Designing a Minibinder Against a DUF3368 Protein

An arginine stands at the edge of a mostly hydrophobic patch, offering both a positive charge to pair with and a long side chain to lie against. It belongs to our target, a DUF3368 domain-containing protein from Chloroflexota.

The target sequence: MIVSGYVANSSALIVYGRIGQMGLLRAVLGRVYIPPAVRREVFGDDVPPEWIKERALTQPLASRILVSRLGPGESEAIALAMEIGGTWLILDDLAARRLAESLGIPLLGSLGLLLKAKDQGLITSVAPLMEAMRCEEFRISDEVFTGILAAAGEI

The starting minibinder, 71 residues long: EVTLKSAENLYKIFKVVMETSDDLDELRNTYREMREFYDEFVKREFPEYSDSFKFLIQRFEKKIEERRRRR

Backbone model:
Amino acid sequence: MIVSGYVANSSALIVYGRIGQMGLLRAVLGRVYIPPAVRREVFGDDVPPEWIKERALTQPLASRILVSRLGPGESEAIALAMEIGGTWLILDDLAARRLAESLGIPLLGSLGLLLKAKDQGLITSVAPLMEAMRCEEFRISDEVFTGILAAAGEI
Amino acid sequence: EVTLKSAENLYKIFKVVMETSDDLDELRNTYREMREFYDEFVKREFPEYSDSFKFLIQRFEKKIEERRRRR
């Protein structure tokens, strides 16, 4: 079973950028695809790093349907993941994740990426990175925080 | 662009909205888009999927009517 890539919504790119860990994100994911709405939300007029590739949607009807429930970045990210096929989709929003799960799209969240990074030996601890994320307005409940620490073997 | 892959992806999206939505406006808007897509493309270009789309259309119509009557 070969994973052919990753499609990302804005939240992970924003939070990893805010905590200065885009290098870690690159190391975990390699090449990442983003739809136009995510490109606009995260980078505006700036040029994305070369490992983040923008891909236009070929069938915009899919994302137009999804925006009735989700934000434009999330809607386009789900649609793009379906067009490429065989990708993981990086999403944090609960409603967006539930919809993507119903569509059969494999998912990762910003915190799950920390676990993946530790498992790959790229970091020694998830705790300080989660604290940095909290300081940058990424919501992590005490329950989720503790659960991620337990999953990482740090408690 | 309408390809087999995109028609299959749209079918899945229409189905998930029908199955998970409790919002009459979302249901009506999605139904309108689905009818247009079926009438303009699926019926002619992908006739082997016509029955699947017709069945989903009927499910939408039933759910919309049930939600309207409860109001």

That arginine is the target's R69, and the binder meets it with T20 and E26. The binder's first helix lays L10, I13, F14 and V16 across target residues including L61, I65, L66, M82 and L103, while its second helix brings E33 and F37 against target L61. Every structure and binding outcome here is a computer prediction, and none has been measured. Each candidate makes its swaps in the running best, which at first is the starting binder.

1. Should we expect S6→L/E26→D to leave binding intact, or change it? Change it, and the prediction is much for the worse. Leucine at position 6 touches target Q59 just as serine does. The shorter aspartate keeps the hydrogen bond to target S68 and the salt bridge to R69, but no longer lies against the arginine. Binder L10, K12 and V16 also lose some packing, so the fit may loosen broadly. We keep the starting design.

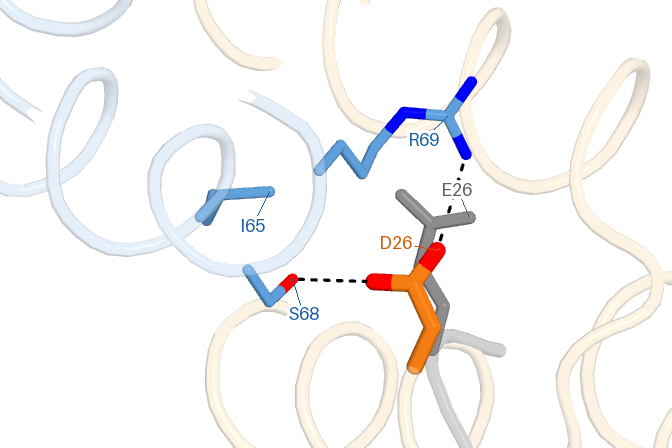
The E26→D swap beside target I65, S68 and R69, with the old side chain gray, the new one orange and target residues blue. Each close-up shows one of several predicted models, with close polar atoms joined by dashes; the description keeps to bonds found in a majority of the models.

2. What would you expect from L10→F/K12→R/T20→E/F37→P? Expect weaker binding, likely. Where L10 reaches target Q59, L61 and A62, phenylalanine reaches only L61. Proline, a poor fit for helices, gives up F37's contact with that same leucine. R12 and E20 find hydrogen bonds to the target's L103 backbone and S102, but binder E26 loses its salt bridge to target R69. The new bonds apparently cannot cover the losses, and the starting design stays.

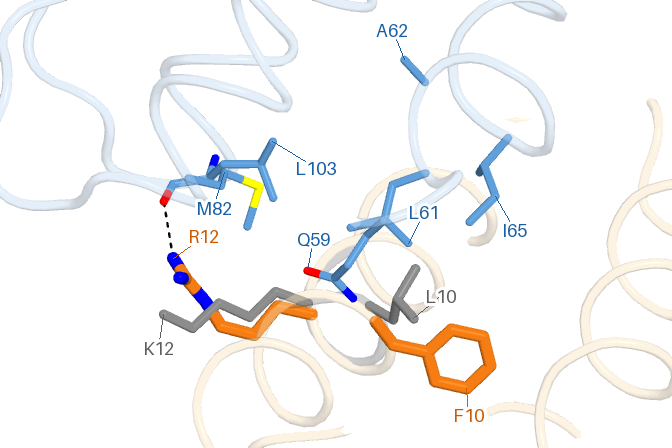
L10→F and K12→R, with target Q59, L61, A62, I65, M82 and L103.

3. Does the F14→M/V16→D candidate lose affinity? Yes, a large loss is predicted. In the running best, F14 rests on target I65, and V16 sits among target L99, S102 and L103. The candidate cannot be placed reliably on the target, so we have no new contacts to read. Pressing a charged aspartate against leucines is a plausible cause, though the methionine may contribute. Neither swap is kept.

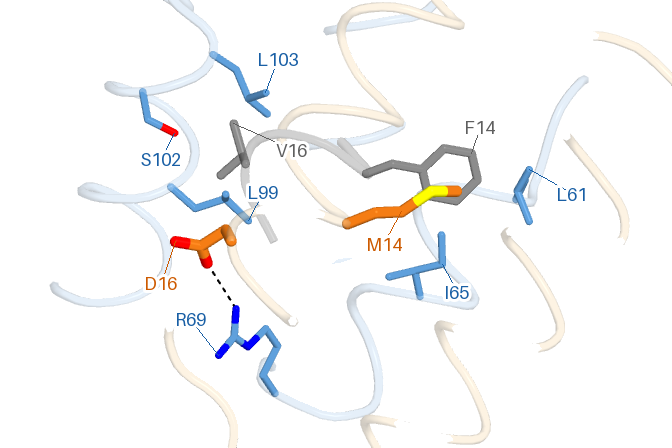
V16→D and F14→M, with target L61, I65, R69, L99, S102 and L103.

4. Does V17→M/S50→I weaken or strengthen binding? It strengthens predicted binding. V17 only grazes target I65 and R69, whereas the longer, flexible methionine settles against both, reaches target L99 and gives a backbone hydrogen bond to R69. Binder E33 also picks up a salt bridge to target R64. Position 50, in the third helix, makes no lasting target contact either way, so methionine is the likelier contributor, although the pair is not separated. This becomes the running best.

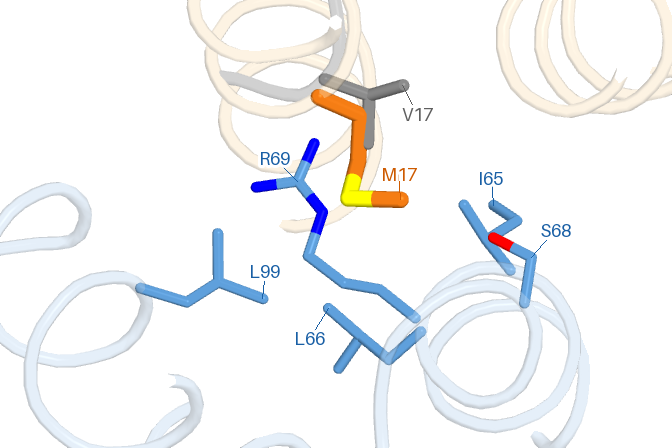
V17→M among target I65, L66, S68, R69 and L99.

5. Weaker or stronger: the binder with T30→V/R32→G? Neither, as computed. Replacing threonine's hydroxyl with a methyl turns a glancing touch on target I65 into real packing, but binder M17 loses its own contact with I65. Position 32 has no steady partner on the target before or after. One contact may simply be traded for another, and the running best is unchanged.

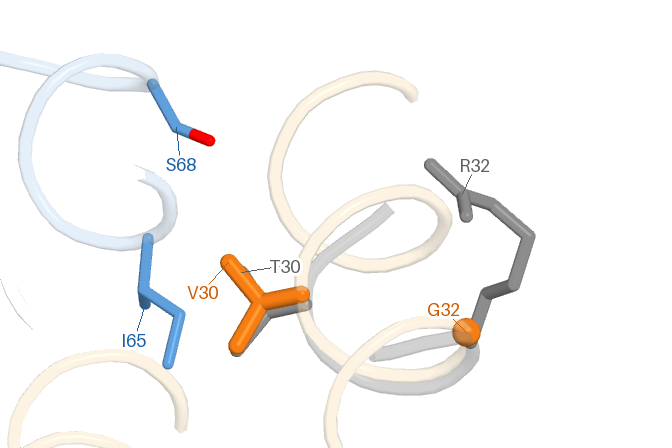
T30→V and R32→G, shown with target I65 and S68.

6. Should we expect V16→T/T30→V to leave binding intact, or change it? Leave it roughly intact, the prediction says. Threonine has nearly valine's shape and keeps position 16 against target S102 and L103. V30 again meets target I65, while binder E1 loses its backbone bond to target T58 and I13 slips off target L103. A small, neutral polar group seems tolerable at 16, but we carry neither swap forward.

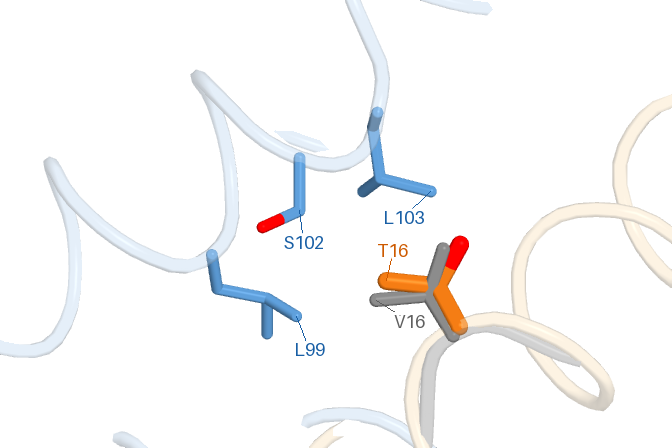
V16→T next to target L99, S102 and L103.

7. What would you expect if we applied L10→A/E26→M? Expect much weaker binding. Alanine is too short to reproduce leucine's packing on target Q59, L61 and A62. Methionine still lies against target R69, but has no charge for the salt bridge. Hydrogen bonds from binder E1 and N9 to the target's backbone go too. Damage to both a hydrophobic contact and a charge pair could explain the size of the drop, and the candidate is set aside.

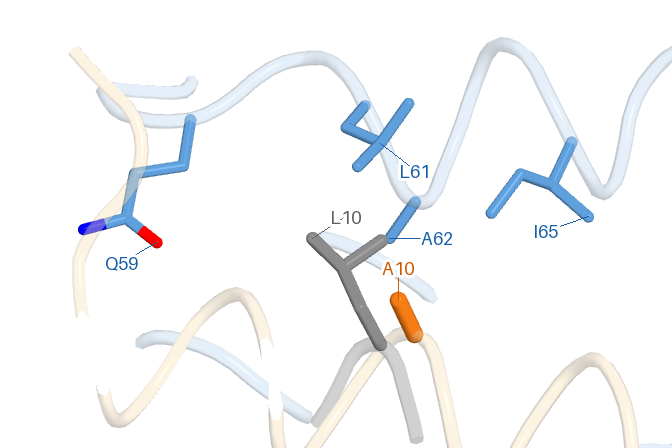
L10→A, with target Q59, L61, A62 and I65.

8. Does the I13→L/T20→V/S21→D/E26→D candidate lose affinity? Yes, predicted affinity falls. Leucine keeps most of I13's contacts but misses target M82, and valine cannot make T20's hydrogen bond to target R69. The salt bridge to that arginine moves from binder position 26 to D21 in the loop, and binder T30 adds a hydrogen bond to it. Fresh partners for the arginine apparently do not make up for the original fit, so the running best stands.

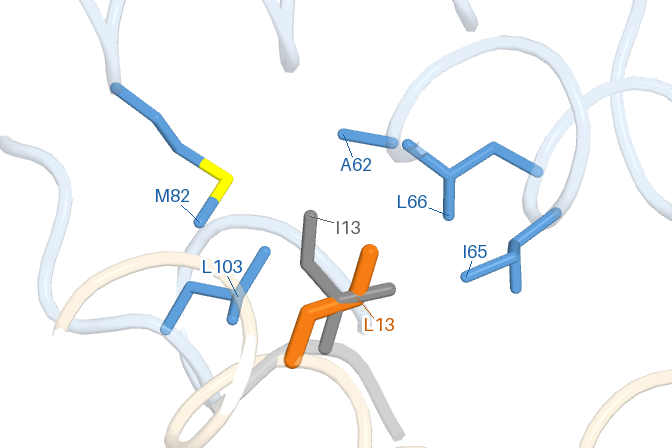
I13→L among target A62, I65, L66, M82 and L103.

9. Does I13→R/T20→Y weaken or strengthen binding? It weakens modelled binding severely. I13 occupies the middle of the patch, touching target A62, I65, L66, M82 and L103, and T20 hydrogen-bonds to target R69. No trustworthy arrangement emerges for the candidate. We can infer that arginine is costly to bury in so oily a place, and bulky tyrosine may add to the trouble. Both swaps are dropped.

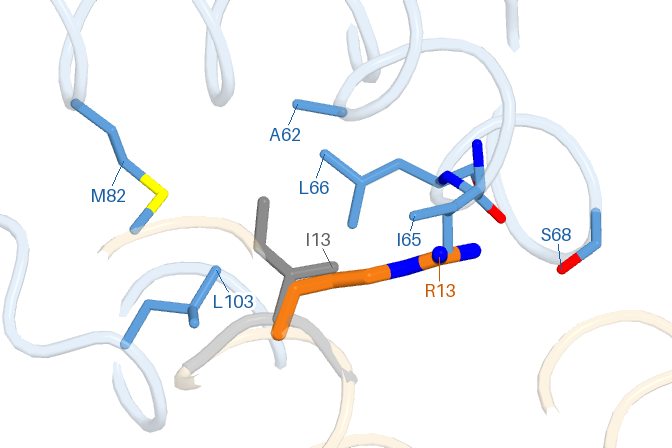
I13→R laid onto the earlier design's pose, with target A62, I65, L66, S68, M82 and L103.

10. Weaker or stronger: the binder with E8→L/E33→L? Stronger, by prediction. E33 touches target L61 and I65 and forms a salt bridge with R64. Leucine surrenders the bridge but packs against all of them, which plausibly suits this largely nonpolar surface better. Binder K12 meanwhile shifts from target M82 to L103, bonding to its backbone. Position 8 has no steady target contact, though leucine there could act through the binder's own helix. Both swaps enter the running best.

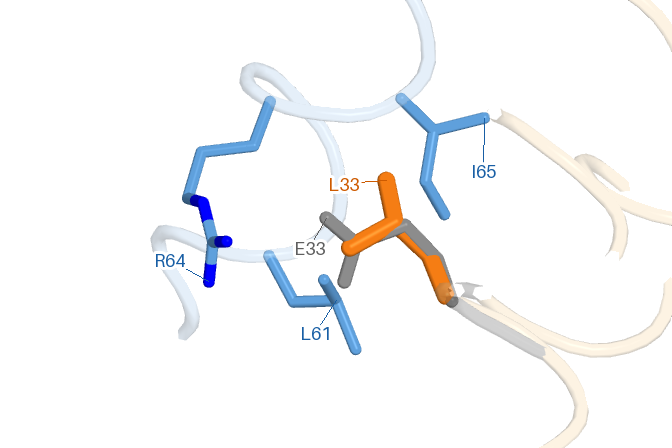
E33→L beside target L61, R64 and I65.

11. Should we expect F14→M/V16→A to leave binding intact, or change it? Change it, for the worse, as modelled. Methionine preserves the contact with target I65, but alanine keeps only target L103 and lets go of S102. Binder K12 also leaves L103 for target M82. The drop is milder than when F14→M comes with aspartate in candidate 3, suggesting that charge at 16 costs more than small size, although the parent designs differ. We keep F14 and V16.

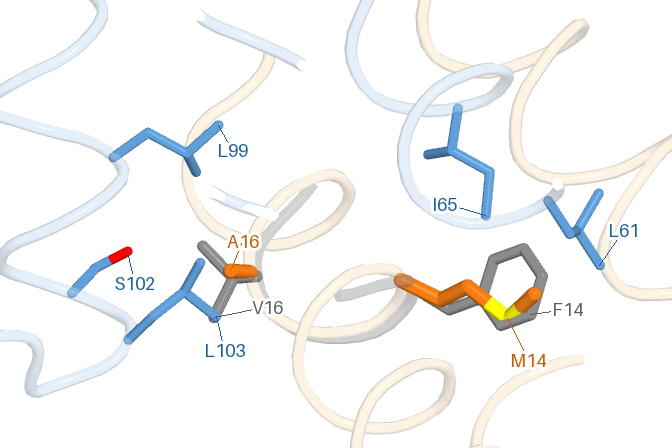
V16→A and F14→M, with target L61, I65, L99, S102 and L103.

12. What would you expect from E1→K/L10→F/L33→I/F37→L? Expect far weaker binding. K1 lacks E1's backbone hydrogen bonds to target T58 and Q59, I33 no longer reaches target R64, and L37 only brushes target L61, which F37 packs against. This time phenylalanine at 10 retains leucine's partners, so its contacts alone do not explain the fall. Several losses probably add up, and the candidate is discarded.

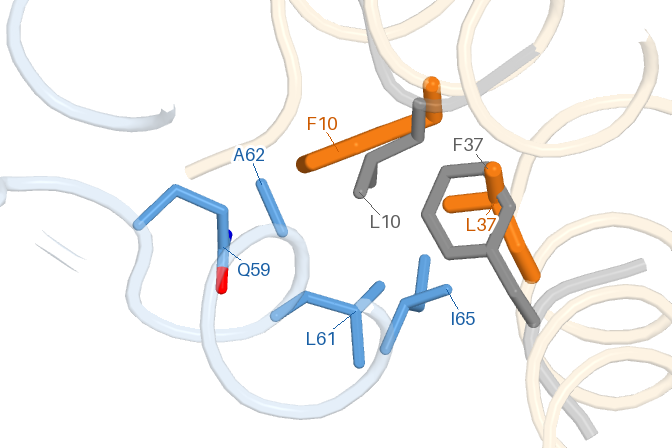
L10→F and F37→L near target Q59, L61, A62 and I65.

13. Does the N29→S/F37→V candidate lose affinity? Yes, computed affinity is lost. Position 29 just skims target S68 with either side chain. Valine at 37, however, scarcely reaches target L61, and binder L33 loses that leucine too, while K12 parts from target L103. Proline, leucine and valine have each failed to reproduce F37's contact, which suggests that the ring's reach matters, though none is tried alone. The running best stays.

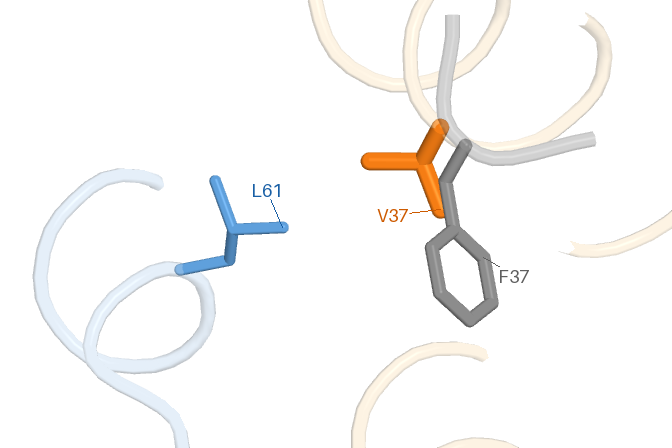
F37→V beside target L61.

14. Does L10→Q/F14→L weaken or strengthen binding? It is predicted to weaken it greatly. Glutamine still touches target L61 and A62, leaving Q59 and adding a hydrogen bond to the A62 backbone. L14 still meets target I65, and binder E36 gains a salt bridge to target R64. These contacts do not account for so large a loss. Burying a polar amide, or removing an aromatic ring, may be the hidden cost. Neither swap is retained.

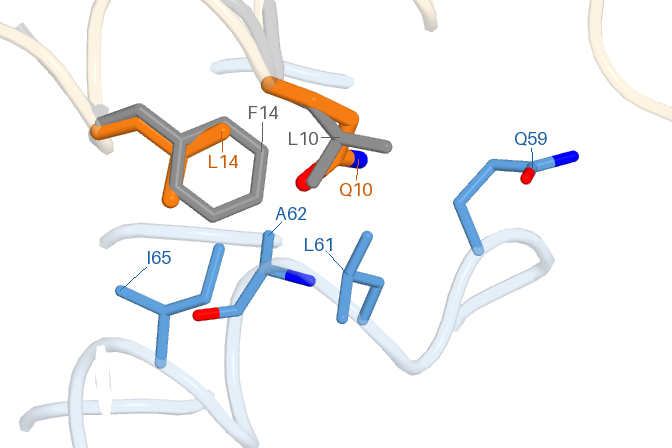
L10→Q and F14→L, with target Q59, L61, A62 and I65.

15. Weaker or stronger: the binder with M18→V/T30→V/F41→Q/Q58→K? Stronger, as modelled. Of these binder positions only 30 engages the target, where valine firms up threonine's faint contact with I65. Binder V16 gains target L99 and N29 bonds to target S68, while K12 leaves target L103 and M17 leaves I65. Since T30→V brings no net gain in candidates 5 and 6, we cannot credit it alone, and the other swaps may adjust how the helices sit together. All four join the running best.

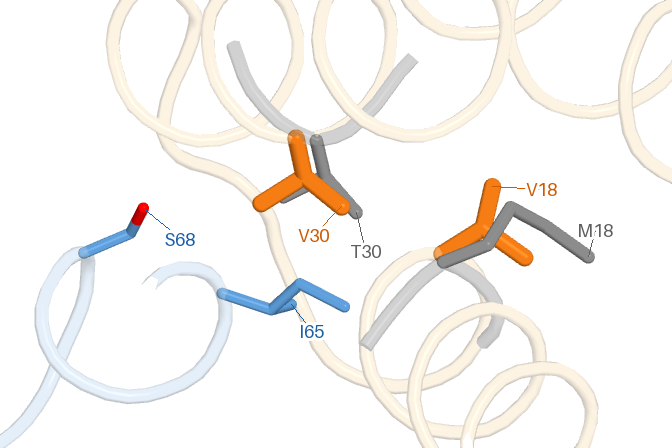
T30→V and M18→V, shown with target I65 and S68.

16. Should we expect N9→Q/V30→A to leave binding intact, or change it? The predicted change is for the worse. Glutamine preserves asparagine's packing on target M82 and the hydrogen bond to its backbone. Alanine, though, nearly loses touch with target I65. Binder V16 and M17 also come away from target L99, and N29 loses its bond to target S68. The smaller side chain at 30 is the more visible suspect, and we keep N9 and V30.

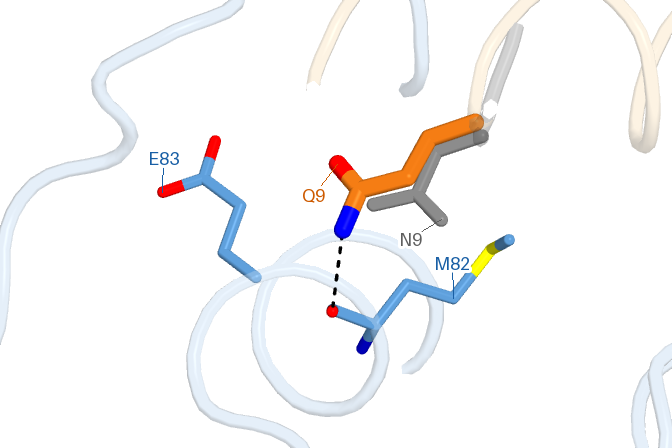
N9→Q beside target M82 and E83.

The best design overall is candidate 15, which is predicted to bind far better than the start. It carries E8→L/V17→M/M18→V/T30→V/E33→L/F41→Q/S50→I/Q58→K.

Its sequence: EVTLKSALNLYKIFKVMVETSDDLDELRNVYRLMREFYDEQVKREFPEYIDSFKFLIKRFEKKIEERRRRR

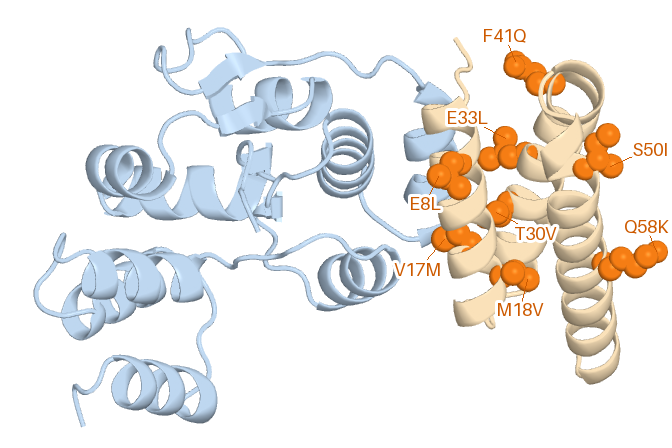
The whole final complex, with the target pale blue, the binder pale orange and side chains that differ from the start as orange spheres.

So what does this target want from a binder? The predictions favor a continuous hydrophobic face built from two helices, bearing in mind that every swap is judged in company. On the first helix, they favor leucine at 10 against target L61 and A62, isoleucine at 13 in the middle of the patch, and phenylalanine at 14 on target I65. Valine or the similarly shaped threonine suits 16, beside target S102 and L103, and a long methionine at 17 reaches target R69 and L99. On the second helix, V30, L33 and F37 cover target I65 and L61.

Around that face, the predictions favor polar side chains with the reach to meet their partners: binder N9 at the backbone of target M82, and binder T20 and E26 at target R69, where glutamate supplies both packing and charge. They disfavor designs that put a charge at 13 or 16, replace the leucine at 10, shorten or neutralize E26, or shrink the side chains at 16, 30 or 37. In these predictions, an extra hydrogen bond or salt bridge seldom makes up for disturbed hydrophobic packing.